# Recognizing a Verrucomicrobium transcription elongation factor with a two-helix minibinder

The starting design was a 64-residue minibinder whose two helices lay against a largely helical face of a transcription elongation factor from Verrucomicrobium.

Target sequence: MNKEAVIQEIIAALTAQVEAYHRAARDAYAAATDPGSRAENKYDTRSLEASYLARGQAMRVAETEEALVAYRALRCRPLEAGEPAALGALVQLTGPEGVSCYFLGPTAGGTEVQHEGREILVITPSSPLGQLLVGAKVGSQVVLPGGRSGQRSQVVAVL

Starting binder sequence: SLAEKLRKEYKAKLKEFREAIEEANEIEDPEEQQERAPEVFEQQLELREIYKKIEAALKAEAAQ

On the binder's first helix, Phe17 rested against target Ala58, Met59 and Ala62, and Asn25 hydrogen-bonded to target Arg55. Along the second, binder Phe41 met target Arg26 and Tyr29, binder Arg48 formed salt bridges with target Glu19 and Glu65, and binder Tyr51 lay against target Glu65, Leu68 and Val69.

Every structure here was modeled, and every verdict on binding is a prediction drawn from the modeled interface, not a measurement. Each variant was made from, and compared with, the best design so far.

## 1. Position 38

Changing Pro38 to Leu, in the second helix, gave a poorer predicted binder. Proline had only grazed target Tyr29, whereas leucine lay against Tyr29 and Thr33. However, binder Ala37 lost touch with Tyr29, and binder Gln34 with target Ser47, so the larger side chain may have displaced its neighbors.

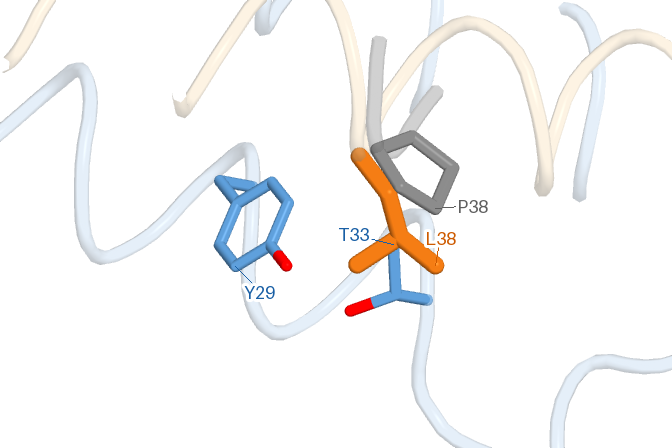
Pro38 to Leu beside target Tyr29 and Thr33, with the old side chain gray, the new one orange and target residues blue. Only one of the repeated predictions is pictured each time, with dashes for its possible hydrogen bonds; only those that persist from model to model count as bonds in the text.

## 2. Positions 21, 37 and 59

With Ile21 to Tyr, Ala37 to Asn and Lys59 to Arg, predicted binding was improved. Tyr21, in the first helix, kept isoleucine's contacts with target Arg55 and Met59. Asn37 retained alanine's contact with target Tyr29 and added hydrogen bonds to target Ser51 and Arg55, as suits an amide that both donates and accepts. Lys59 had sat near the similarly positive target Arg72, while Arg59 made no persistent contact. The new bonds are a plausible explanation, but no edit was isolated. All three were carried forward.

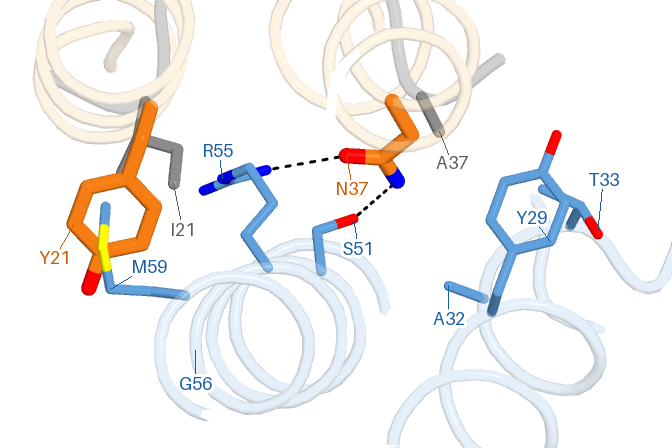
Ala37 to Asn and Ile21 to Tyr, with target residues including Tyr29, Ser51, Arg55 and Met59.

## 3. Position 25

Asn25 to Val reduced predicted binding. This first-helix asparagine had hydrogen-bonded to target Arg55 and, through the backbone, to target Tyr52. Valine, branched and nonpolar, held neither partner, suggesting that a well-placed polar group mattered here.

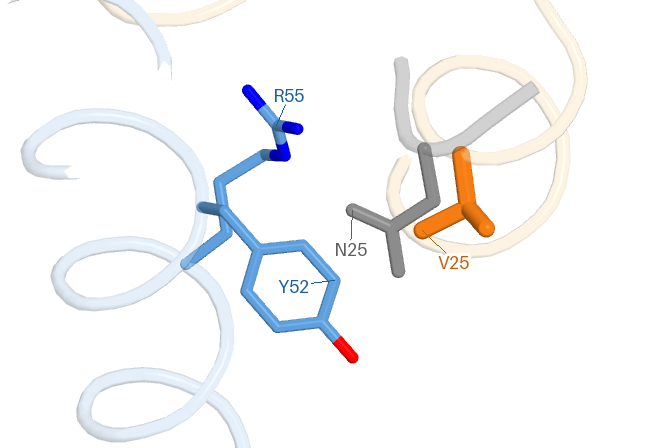
Asn25 to Val beside target Tyr52 and Arg55.

## 4. Positions 33 and 58

The variant combining Gln33 to Val and Leu58 to Lys was a far poorer predicted binder. It could not be placed reliably on the target, leaving its contacts unknown. Gln33 had hydrogen-bonded to target Arg55, and Leu58 had rested against target Arg72 and Ala73. Losing a polar partner or bringing a positive charge toward Arg72 could each have been responsible.

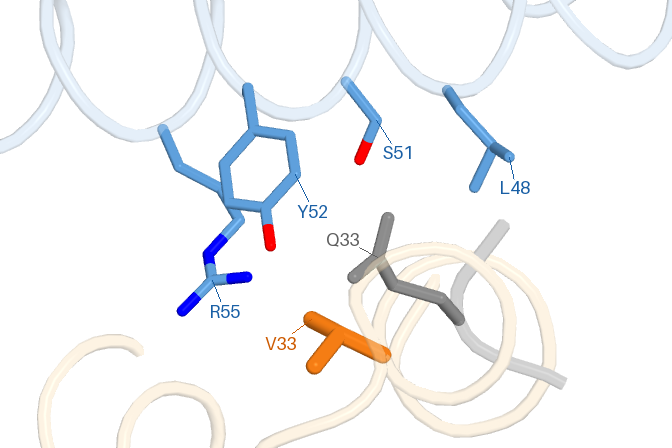
Gln33 to Val with target Leu48, Ser51, Tyr52 and Arg55.

## 5. Positions 24 and 25

Ala24 to Leu together with Asn25 to Gln produced a poorer predicted binder. Leucine touched target Arg55, as alanine had. Glutamine preserved the hydrogen bond to Arg55 but, like valine earlier, lost target Tyr52. Asparagine's shorter reach may have fitted better, although the leucine could also have contributed.

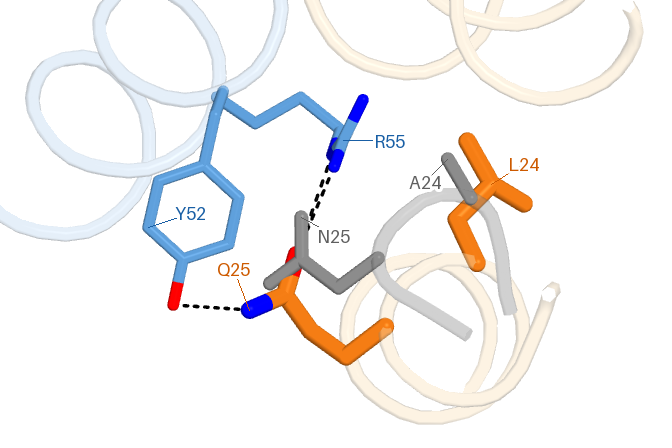
Asn25 to Gln and Ala24 to Leu beside target Tyr52 and Arg55.

## 6. Positions 31 and 37

After Glu31 to Phe and Asn37 to Phe, predicted binding was reduced. Glu31 had been almost clear of the target, while Phe31 reached target Asn41 and Lys42. Phe37 lay against target Tyr29, Ala54 and Arg55 but gave up the hydrogen bonds to Ser51 and Arg55. The added packing may not have repaid that loss.

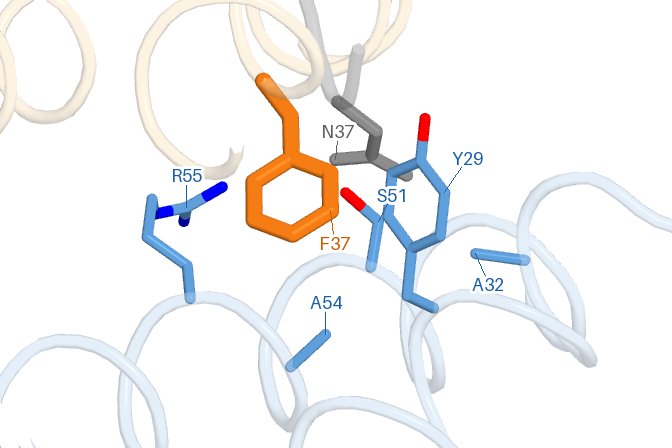
Asn37 to Phe among target Tyr29, Ala32, Ser51, Ala54 and Arg55.

## 7. Position 30

Pro30 to Glu made a better predicted binder and was kept. At this site early in the second helix, proline had touched target Lys42, whereas glutamate lay against target Leu48. Binder Gln34 also gained contact with Leu48, and binder Gln33 left it to hydrogen-bond with target Tyr52. No salt bridge appeared, so removing the rigid proline may have helped by letting this end of the helix resettle.

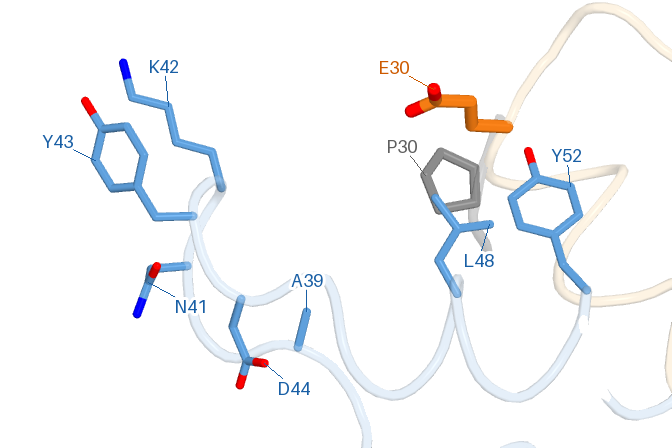
Pro30 to Glu with target residues including Lys42, Leu48 and Tyr52.

## 8. Position 33

With Gln33 to Tyr, predicted binding was greatly reduced. Tyrosine exchanged glutamine's hydrogen bond to target Tyr52 for bonds to target Arg55 and the Ser51 backbone. Meanwhile, binder Asn37 lost its own bond to Arg55. The bulky ring seems to have intruded on an existing polar network.

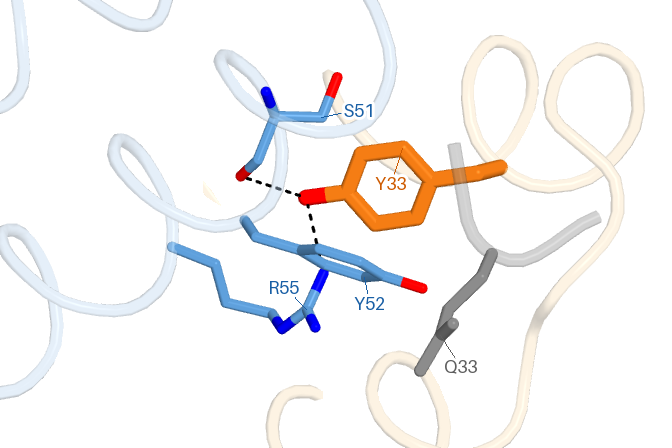
Gln33 to Tyr beside target Ser51, Tyr52 and Arg55.

## 9. Positions 10, 24 and 47

Tyr10 to Val, Ala24 to Glu and Leu47 to Phe together yielded a much poorer predicted binder, with no trustworthy bound arrangement. Ala24 and Leu47 had been marginal to the interface, but Tyr10, in the first helix, had hydrogen-bonded to the backbone of target Glu66 and leaned on target Val69. Valine lacks that reach and hydroxyl, making it a suspect, though not an isolated one.

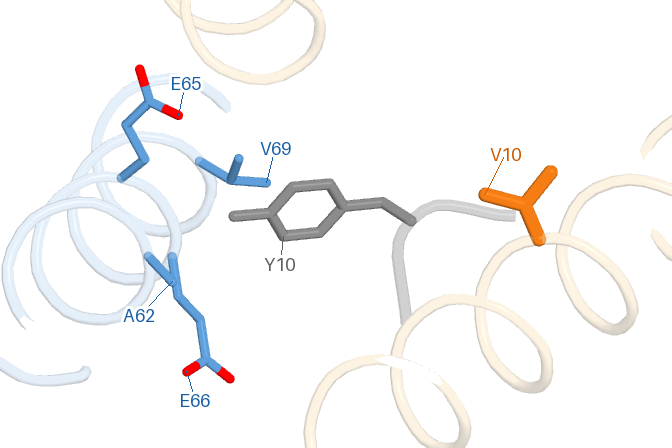
Tyr10 to Val, overlaid on the earlier design's pose, with target Ala62, Glu65, Glu66 and Val69.

## 10. Positions 41 and 54

Predicted binding was improved by Phe41 to Tyr with Ile54 to Val, and both second-helix edits were retained. Tyr41 kept a ring against target Ala25, Arg26, Tyr29 and Ala58, though it no longer touched His22. Val54 still met target Val69, which binder Leu58 now reached too. These modest shifts do not clearly explain the gain.

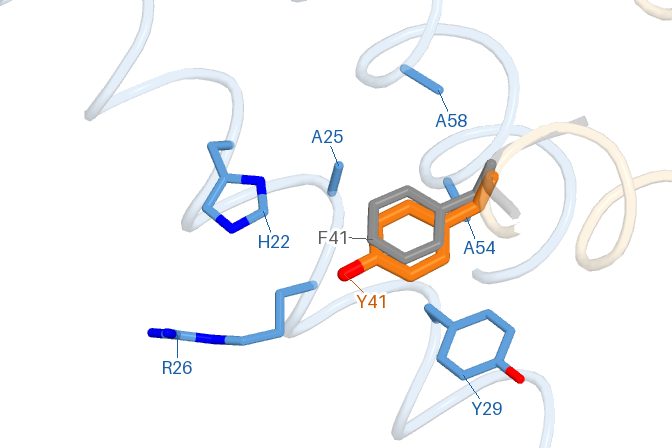
Phe41 to Tyr among target His22, Ala25, Arg26, Tyr29, Ala54 and Ala58.

## 11. Position 37

Asn37 to Asp resulted in a poorer predicted binder. Aspartate kept the hydrogen bond to target Ser51 and formed a salt bridge with target Arg55, but binder Asn25 lost its packing against Arg55, and binder Tyr41 left target Ala58. Stripping water from a charged group is costly, which may explain why the neutral amide fared better.

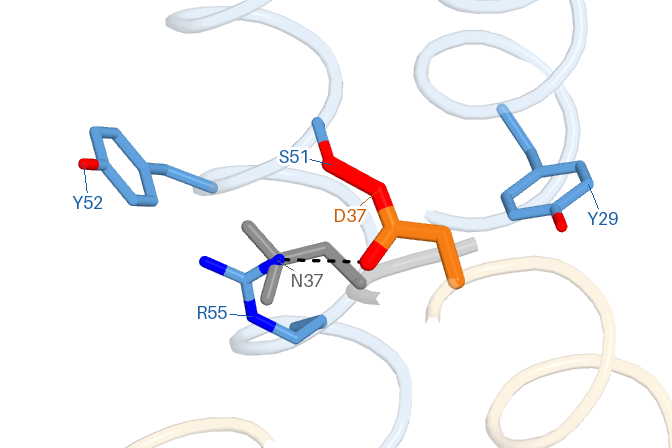
Asn37 to Asp with target Tyr29, Ser51, Tyr52 and Arg55.

## 12. Positions 10, 33 and 41

Combining Tyr10 to Gly, Gln33 to Ser and Tyr41 to Leu sharply reduced predicted binding. Glycine abandoned target Glu66 and Val69, and serine bonded to target Arg55 in place of Tyr52. Leucine touched target Tyr29 and Ala54 but missed Ala25, Arg26 and Ala58. Each edit shrank an interface side chain, so the damage may have been shared.

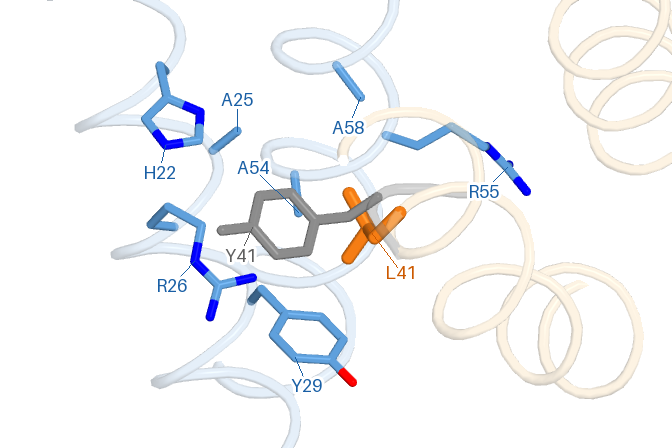
Tyr41 to Leu with target residues including Ala25, Arg26, Tyr29, Ala54 and Ala58.

## 13. Positions 51 and 59

The pairing of Tyr51 to Trp and Arg59 to Glu was a poorer predicted binder. Tryptophan gained a hydrogen bond to the backbone of target Glu65 but lost target Val69, and binder Arg48 lost its bond to target His22. Arg59 had by then settled against target Arg72 despite their shared charge. Glutamate, although opposite in charge, found no lasting partner. Either loss of packing could have mattered.

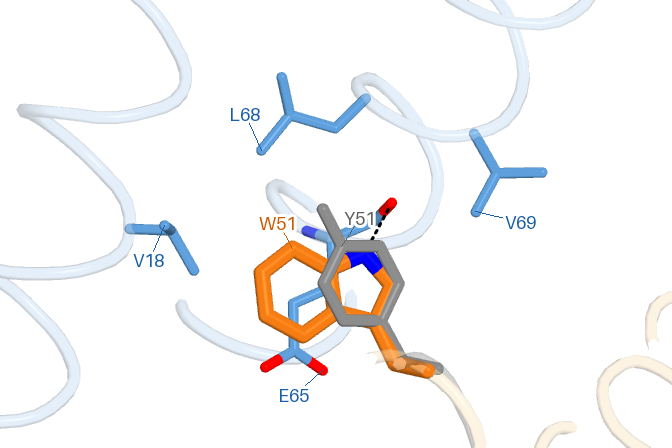
Tyr51 to Trp beside target Val18, Glu65, Leu68 and Val69.

## 14. Positions 42, 55 and 59

For Glu42 to Lys, Glu55 to Thr and Arg59 to Ile, predicted binding was reduced. Lysine forfeited glutamate's hydrogen bond to target Tyr29. Thr55 and Ile59 both still touched target Arg72, but the salt bridge from Glu55 was gone. Removing a like charge at position 59 apparently did not offset losing these acidic contacts.

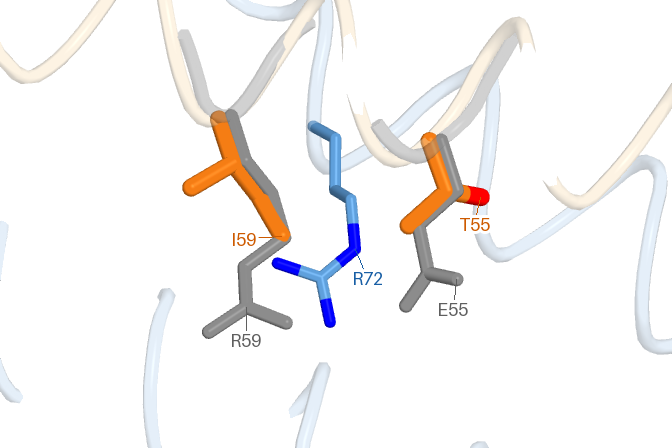
Glu55 to Thr and Arg59 to Ile beside target Arg72.

## 15. Position 61

Glu61 to Val left predicted binding essentially unchanged, and the edit was not kept. Near the binder's C-terminus, glutamate had formed a salt bridge with Arg75 in a target loop, which valine merely brushed. Such a peripheral ion pair probably contributed little.

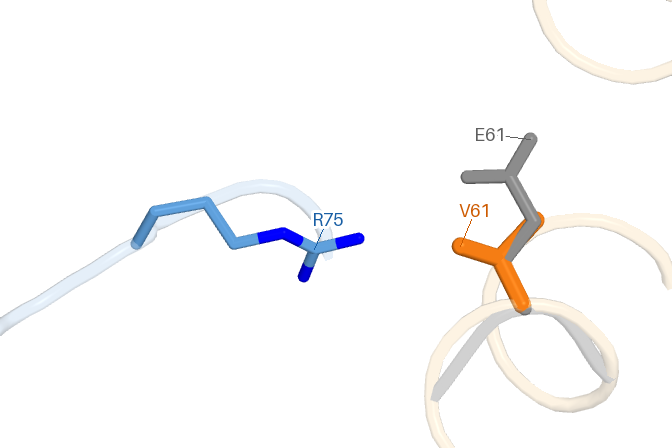
Glu61 to Val beside target Arg75.

## 16. Positions 37 and 41

Asn37 to Phe with Tyr41 to Trp gave a poorer predicted binder. Phe37 spread across target Tyr29, Ala32, Ser51, Ala54 and Arg55, again without asparagine's hydrogen bonds. Trp41 lost target Ala58, and binder Pro38 lost target Tyr29 and Thr33. Two enlarged side chains a helical turn apart may have crowded this patch.

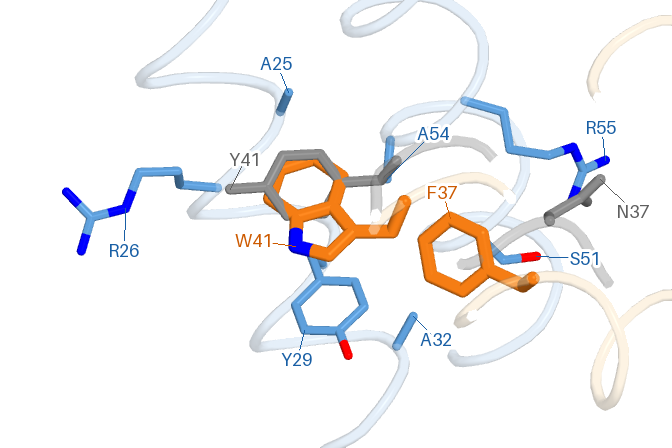
Tyr41 to Trp and Asn37 to Phe, with target residues including Arg26, Tyr29, Ser51 and Arg55.

## The resulting design

The best design overall was variant 10, a far better predicted binder than the start, with a confidently modeled interface. It carried Ile21 to Tyr, Pro30 to Glu, Ala37 to Asn, Phe41 to Tyr, Ile54 to Val and Lys59 to Arg.

Final binder sequence: SLAEKLRKEYKAKLKEFREAYEEANEIEDEEEQQERNPEVYEQQLELREIYKKVEAALRAEAAQ

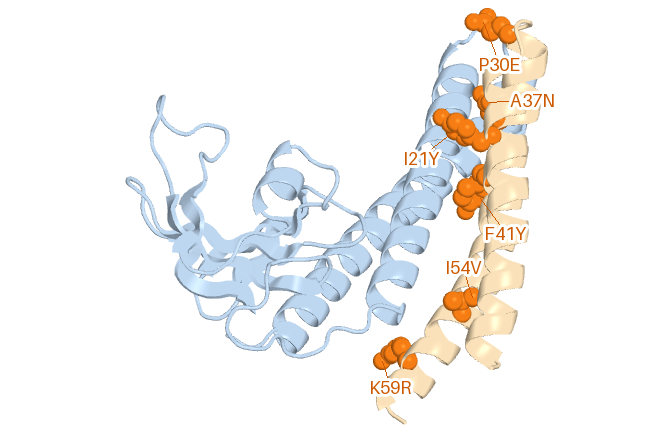
The whole final complex, with the target pale blue, the binder pale orange and side chains that differ from the start as orange spheres.

## What this target wants from a binder

Around target Ser51, Tyr52 and Arg55, the predictions favored neutral amides: binder Asn25, Gln33 and Asn37. Each was preferred to a single substitution at its position. Nearby, they favored glutamate over proline at binder position 30, while retaining Pro38.

Elsewhere, with evidence from combined edits only, they favored tyrosines at binder position 10 against target Glu66 and Val69, at 21 against Arg55 and Met59, at 41 against Arg26 and Tyr29, and at 51 against Leu68 and Val69. The favored design also had nonpolar Val54 and Leu58 over target Val69, with Glu42 and Glu55 pairing with target Tyr29 and Arg72. Binder Phe17 and Arg48 remained in the interface but were never varied, while the charge at position 61 appeared dispensable.

The predictions argued against putting rings in the amide network, shrinking the interface tyrosines or enlarging them to tryptophan, and adding a salt bridge or extra packing at the expense of neighboring contacts.